# Reshaping a minibinder against UPF0102 protein AUJ89_02515

The target is UPF0102 protein AUJ89_02515, from unclassified Candidatus Omnitrophota.

Target sequence: MAKTKEVGRWAECIAAHFLNIKGFKILSRNFNTRFGEIDIVAQGDGVIAFVEVRFRGKGSYLLPEETITYKKQQRIKTAASIYMNSFDLTDANVRFDVICVSKDKWFMLPNVRHIVDAF

Starting binder sequence: SAREELIEAYEELGELMEEFLEANGIDPDDFENELIFGINLGLLMGNPPIEALEKLRDSDRLSKVFSEEQLEEVRERLEEVLEAAREAREAARQ

The predicted pose of the binder on its target:
Amino acid sequence: MAKTKEVGRWAECIAAHFLNIKGFKILSRNFNTRFGEIDIVAQGDGVIAFVEVRFRGKGSYLLPEETITYKKQQRIKTAASIYMNSFDLTDANVRFDVICVSKDKWFMLPNVRHIVDAF
Amino acid sequence: SAREELIEAYEELGELMEEFLEANGIDPDDFENELIFGINLGLLMGNPPIEALEKLRDSDRLSKVFSEEQLEEVRERLEEVLEAAREAREAARQ
Repeated sequence: MAKTKEVGRWAECIAAHFLNIKGFKILSRNFNTRFGEIDIVAQGDGVIAFVEVRFRGKGSYLLPEETITYKKQQRIKTAASIYMNSFDLTDANVRFDVICVSKDKWFMLPNVRHIVDAF
Repeated sequence: SAREELIEAYEELGELMEEFLEANGIDPDDFENELIFGINLGLLMGNPPIEALEKLRDSDRLSKVFSEEQLEEVRERLEEVLEAAREAREAARQ
């Protein structure tokens, strides 16, 4: 339990820094509502990107974008609508991205894959 | 490049430590902690994590999991990583 939460926080931290290096401004992290949550909200590439962060550990062979269910996508979209209304961003162009963080060994650098416009 | 050499040195240290942990009956995934994640983050971001590596070197954690012979070898490799990290920091400032 604690290790799973800790790894998730590290993956999100890696994703946020990766976005910063790419020139995105991080607007929010862990935006939670009753109806859904968003891991990272970032501004760049002329859009507001709502980013889902996925972590794949040792031995995983499934592509992370293949594991995001339609239900999860709808929860993210609902939370994004709430975010946009809350911050008066209803005219902004929006995009839904996935950042996949994967790691085979504890001492190896994680692989970061940014899937733009994933859904 | 200096960054590539640092990453290779760190991976060699990690392979050695993994071998020793397994030989000692310790799951290498259980060795990972906040400090190790911090080192990996620094390496990923291109910021040589000298302070975090020094904390690892000086940590009681290493002596708790490695024999004296293993620890001597791990510390020698860790000093090589620290030297590479200092060289990478110098190269990044150009």

All structures and binding outcomes here are computer predictions, not measurements.

## Step 1: Tyr10→Trp, Phe37→Tyr, Met45→Ile

These three binder replacements are predicted to improve binding, and the result becomes the parent sequence, against which new replacements are compared. In the binder's first helix, Tyr10 lies against target Phe107; the larger Trp also reaches Trp106 and hydrogen-bonds to the Phe107 backbone. In its second helix, Tyr37 keeps the old contact with target Trp10, adds a hydrogen bond to it from its own backbone, and extends to Glu6 and Val7. Ile45, like Met, rests on target His17. This step alone cannot divide the credit.

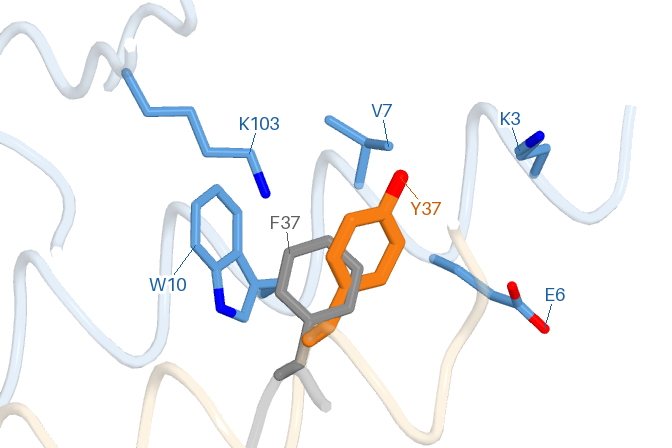
Phe37→Tyr near target Glu6, Val7 and Trp10, with the old side chain gray, the new one orange and target residues blue. Throughout, dashed lines are the polar contacts of just the one model drawn; the text goes by what most predictions agree on, which may be fewer bonds.

## Step 2: Leu44→Val

Predicted affinity is higher with Val44, which joins the parent sequence. Leu at this second-helix position touches target Ile14. Val keeps that contact and adds Pro110, while its backbone hydrogen-bonds to target His17. The shorter side chain may let the helix settle closer.

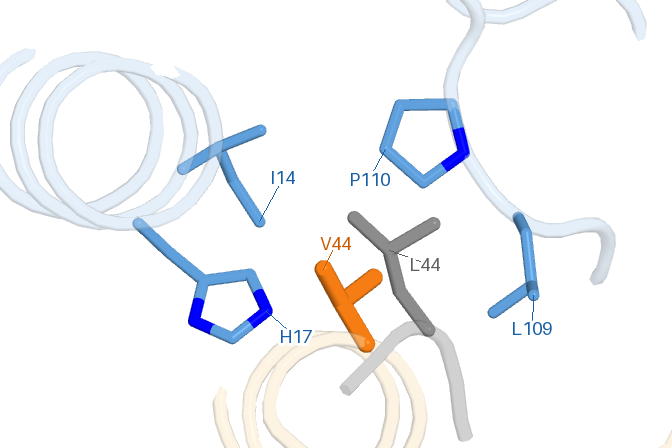
Leu44→Val near target Ile14, His17 and Pro110.

## Step 3: Val44→Pro

Proline is strongly disfavored by the calculation, so Val stays. No reliable complex is modelled. Proline lacks the backbone NH that a helix needs for hydrogen bonding, and probably distorts the segment facing target Ile14 and Pro110.

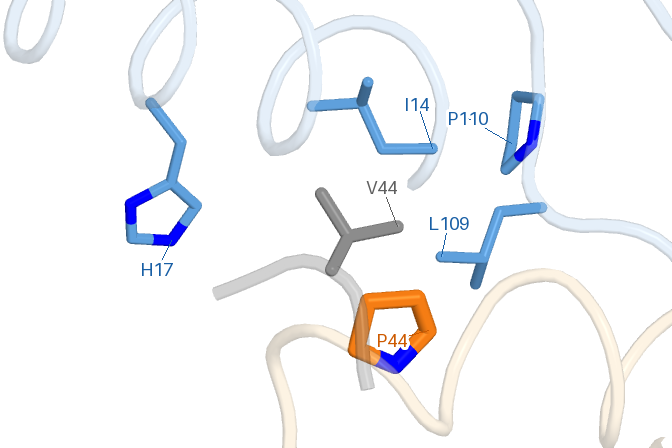
Val44→Pro near target Ile14, His17 and Pro110.

## Step 4: Ile7→Asp, Gly14→Trp, Glu18→Tyr

Predicted binding is far weaker, and these first-helix replacements are discarded. In the parent sequence, Ile7 contacts target Leu109, while Gly14 and Glu18 only graze Trp106 and Phe107. The variant has no dependable placement to inspect, but a charge beside Leu109 or crowding from the new rings could be responsible.

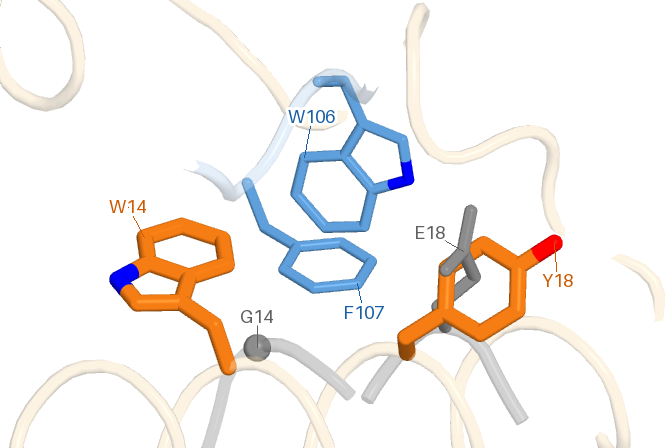
Glu18→Tyr and Gly14→Trp near target Trp106 and Phe107.

## Step 5: Glu11→Gln

The calculation favors Gln11, and it enters the parent sequence. Glu in this first-helix position touches target Met108, whereas Gln touches both Met108 and Phe107. The two are similar in size, so a neutral amide may simply sit more comfortably against these nonpolar side chains.

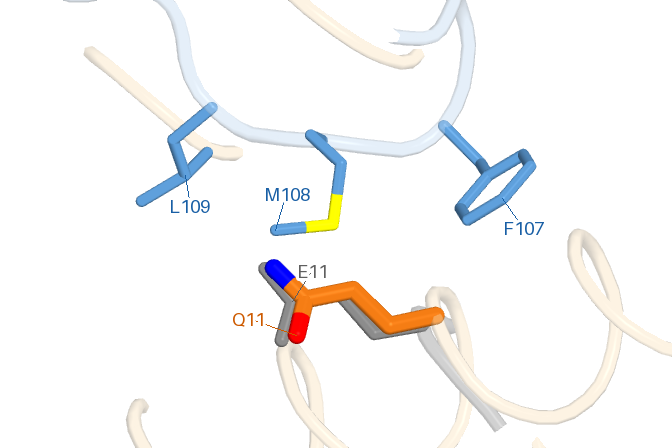
Glu11→Gln near target Phe107 and Met108.

## Step 6: Glu32→Ala, Tyr37→Leu, Leu41→Ala

This set is predicted to impair binding severely and is dropped. In the parent sequence, loop residue Glu32 forms a salt bridge with target Lys103 and touches Trp106. Tyr37 covers target Glu6, Val7 and Trp10, and Leu41 meets Cys13 and Ile14. Shrinking all three plausibly removes too much contact, though the model cannot place the variant well enough to say.

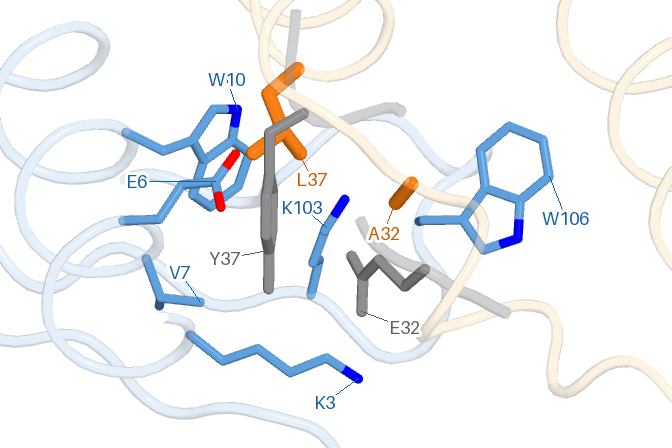
Tyr37→Leu and Glu32→Ala near target Val7, Trp10, Lys103 and Trp106.

## Step 7: Trp10→Tyr

Restoring Tyr lowers predicted affinity, so the binder keeps Trp10. Tyr still touches target Phe107 but loses Trp106 and the hydrogen bond to the Phe107 backbone. Binder Asn40 also loses its hydrogen bonds to target Trp10 and the Met108 backbone. This reversal isolates one replacement from step 1 and suggests that Trp's broad ring and its NH suit this loop.

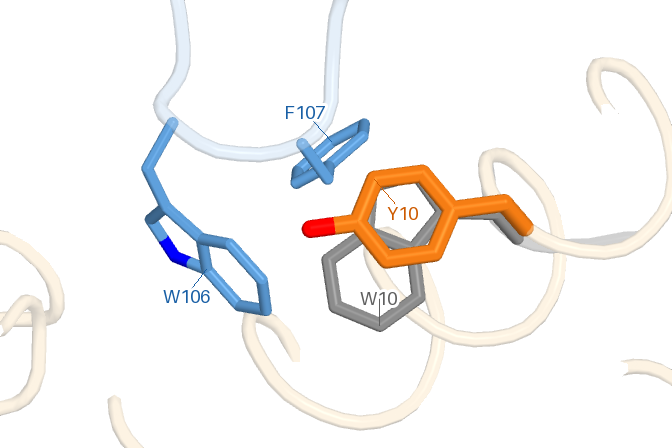
Trp10→Tyr near target Trp106 and Phe107.

## Step 8: Tyr37→Leu, Asn40→Asp, Val44→Gln

Predicted binding becomes much weaker, and the parent sequence stands. No trustworthy complex emerges. Leu removes the ring that lies against target Trp10. Asp cannot donate a side-chain hydrogen bond as Asn40 may to the target Met108 backbone, and Gln brings a polar group to target Ile14 and Pro110. Any of these could contribute.

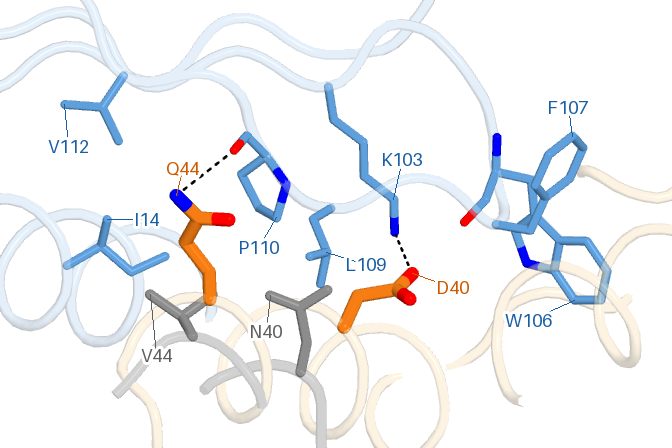
Asn40→Asp and Val44→Gln near target Ile14, Phe107, Leu109 and Pro110.

## Step 9: Ile7→Val, Glu18→Asp, Asp29→Phe

The calculation heavily disfavors this trio, which is set aside. In the parent sequence, Ile7 touches target Leu109, Glu18 now forms a salt bridge with Lys105, and the backbone of loop residue Asp29 hydrogen-bonds to Lys3. Two side chains shorten and a charged one turns aromatic, but without a credible modelled complex the cause remains open.

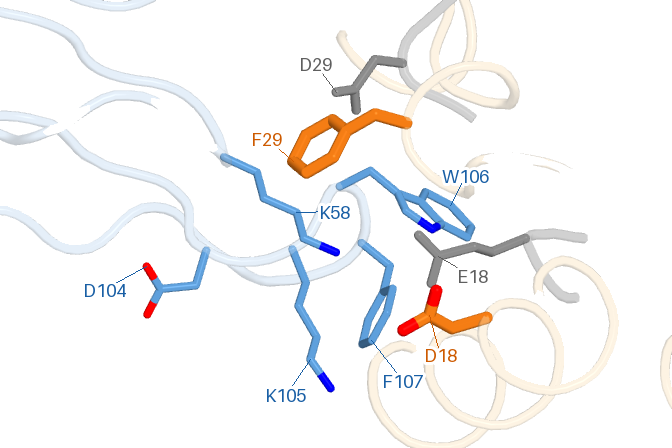
Asp29→Phe and Glu18→Asp, with target Lys58, Lys105, Trp106 and Phe107.

## Step 10: Tyr37→Phe

Predicted affinity is much lower with Phe, so Tyr37 remains. Phe still meets target Val7 and Trp10 but no longer Glu6, and binder Asn40 loses its contacts with target Trp10 and the Met108 backbone. Only a hydroxyl is removed, and the contacts do not fully explain so large an effect. It may help position the second helix.

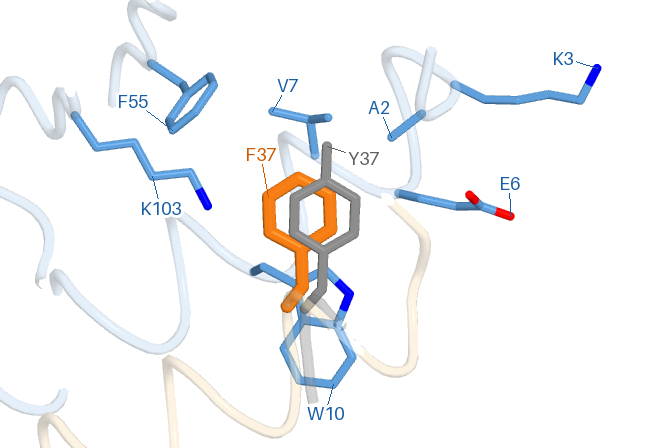
Tyr37→Phe near target Glu6, Val7, Trp10 and Lys103.

## Step 11: Asp29→Ser, Glu34→Lys, Leu41→Phe

Predicted binding is essentially unchanged, and the set is not adopted. Ser29 only brushes target Lys3, losing the backbone hydrogen bond. In the second helix, Lys34 removes a like-charge pairing with target Glu6 and hydrogen-bonds to it through its own backbone, while Phe41 touches target Cys13 and Ile14 as Leu does. Gains and losses may cancel, or each may be small.

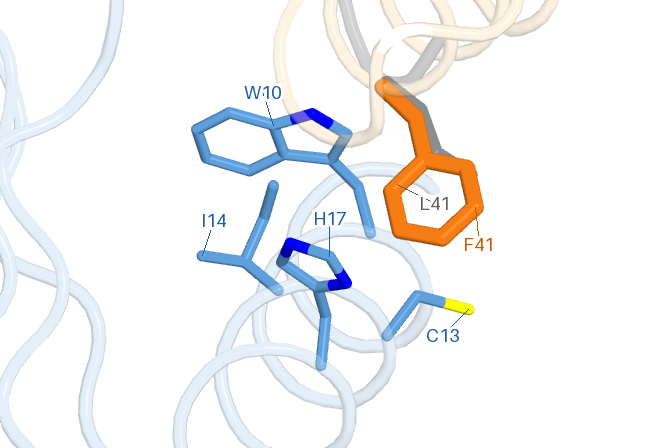
Leu41→Phe near target Cys13 and Ile14.

## Step 12: Leu78→Ile

The calculation is indifferent to this replacement, so Leu stays. The position lies in the binder's fifth helix, where neither of these similar side chains makes lasting contact with the target.

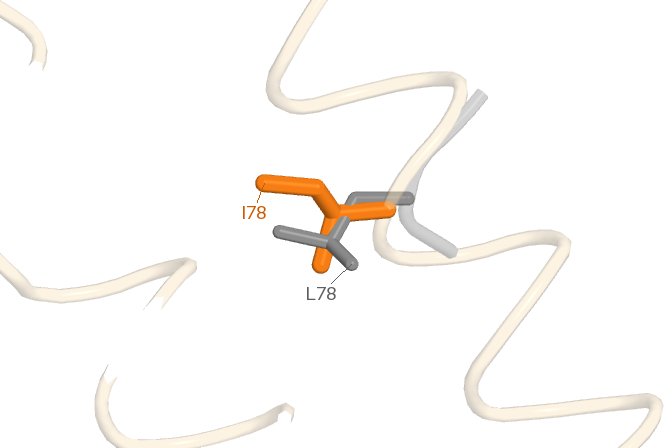
Leu78→Ile, with no target residue close enough to draw.

## Step 13: Glu18→Lys, Ile36→Leu, Leu41→Phe

Together these are predicted to impair binding greatly, and none is kept. The model finds no convincing arrangement. Lys18 puts a positive charge where Glu pairs with target Lys105, and Leu36 reshapes a second-helix contact with target Trp106. Phe41 is tolerated in step 11, so suspicion falls on the other two without singling out either.

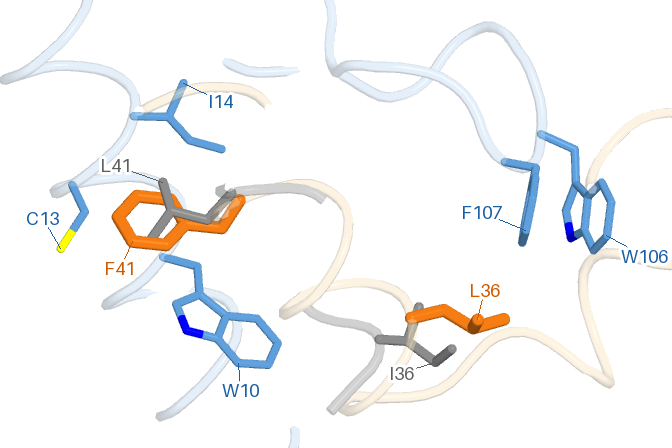
Leu41→Phe and Ile36→Leu near target Cys13, Ile14 and Trp106.

## Step 14: Glu32→Asp, Ile36→Val, Asn40→Ile

Predicted binding is stronger, and all three pass into the parent sequence. Asp32 preserves the salt bridge with target Lys103, and both it and Val36 still touch Trp106. Ile40 trades Asn's hydrogen bonds for nonpolar contact with target Trp10, Phe107 and Leu109. Binder Leu43 now reaches target Leu109 and Val44 rests on His17, although Gln11 leaves Phe107 and Asp29 loses its bond to Lys3. Better hydrophobic packing is a plausible explanation, but no replacement can be credited alone.

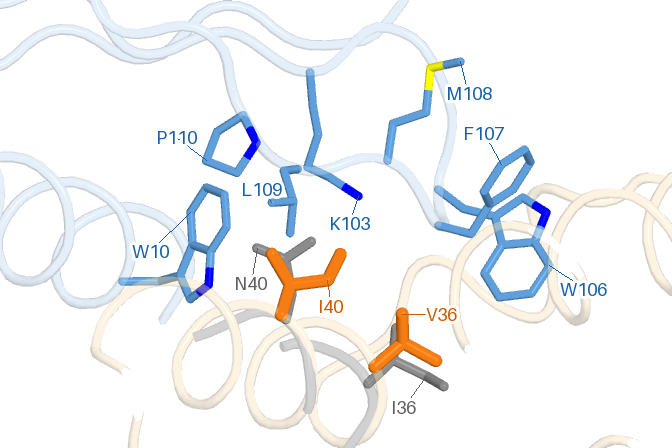
Asn40→Ile and Ile36→Val near target Trp10, Trp106, Phe107 and Leu109.

## Step 15: Ile40→Leu

Predicted affinity holds about level, and Ile is retained. Leu keeps target Trp10 but contacts Lys103 instead of Phe107 and Leu109. Binder Glu18 loses its salt bridge with target Lys105, and Val44 no longer packs against His17. That these losses cost so little suggests that the exact contacts can vary.

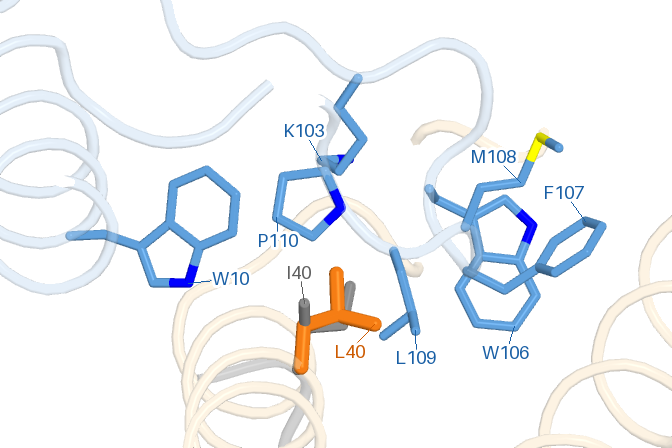
Ile40→Leu near target Trp10, Lys103, Phe107 and Leu109.

## Step 16: Asp32→Asn, Ile45→Met, Leu78→Ile

These replacements make no clear difference to predicted binding and are not carried forward. Asn32 swaps the salt bridge with target Lys103 for a hydrogen bond, still touches Trp106, and adds a backbone-to-backbone bond with target Ala2. Met45 rests on target His17 as Ile does, and Ile78 stays outside the interface. A neutral polar partner for Lys103 appears adequate.

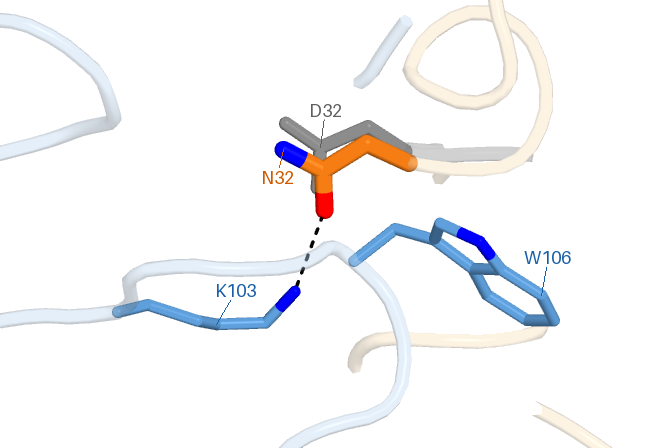
Asp32→Asn near target Lys103 and Trp106.

## Step 17: Glu18→Asp

With Asp18, predicted affinity is about the same, so Glu stays. The shorter acid keeps the salt bridge with target Lys105 and the Phe107 contact, and adds a hydrogen bond to Trp106. This makes Asp18 a less likely cause of the result in step 9, although the parent sequence has changed since.

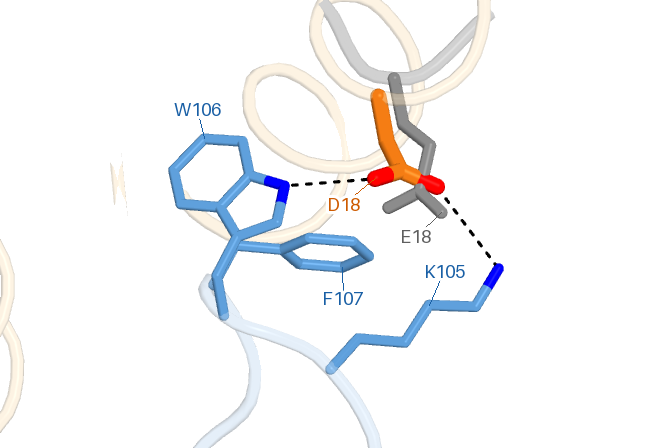
Glu18→Asp near target Lys105, Trp106 and Phe107.

## Step 18: Glu79→Asp

The calculation shows no real preference, and the parent sequence is kept. Neither acid at this fifth-helix position holds a contact with the target. Binder Val44 loses its packing against target His17, without evident cost.

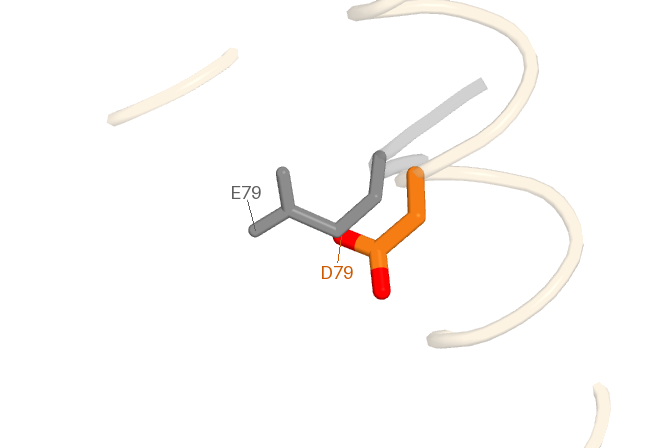
Glu79→Asp, with no target residue close enough to draw.

## What this target wants from a binder

The best design is the one from step 14, with far stronger predicted binding than the start and a confidently modelled interface. It carries Tyr10→Trp, Glu11→Gln, Glu32→Asp, Ile36→Val, Phe37→Tyr, Asn40→Ile, Leu44→Val and Met45→Ile.

Final binder sequence: SAREELIEAWQELGELMEEFLEANGIDPDDFDNELVYGIILGLVIGNPPIEALEKLRDSDRLSKVFSEEQLEEVRERLEEVLEAAREAREAARQ

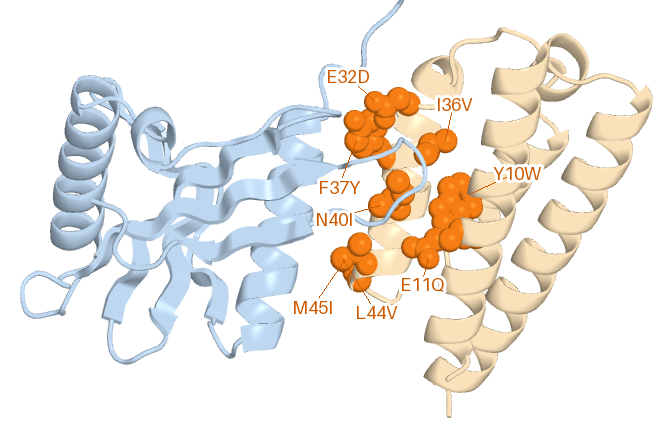
The final complex, with the target pale blue, the binder pale orange and the side chains that differ from the start as orange spheres.

The predictions favor a binder that covers two largely nonpolar surfaces: the target's loop from Trp106 to Pro110 and its helix face from Val7 to His17. The clearest preferences are for Trp at binder position 10, against target Trp106 and Phe107; Tyr at 37, against target Val7 and Trp10; and compact Val at 44, against target Ile14 and Pro110. Neutral Gln is preferred to Glu at 11.

Hydrophobic binder residues at 7, 36, 40, 41, 43 and 45 fill out the modelled interface, with apparent latitude at 40, 41 and 45. Either acid at binder position 18 suits target Lys105, and Asp or Asn at 32 suits target Lys103. Conservative replacements at 78 and 79, away from the target, gain nothing.

The calculation argues against Pro at binder position 44, Phe at 37 and Tyr at 10. Charges at 7 or 40, large rings at 14 or 18, Lys at 18, Leu at 37 and Ala at 32 or 41 also call for caution, though each is disfavored only in combination with other replacements.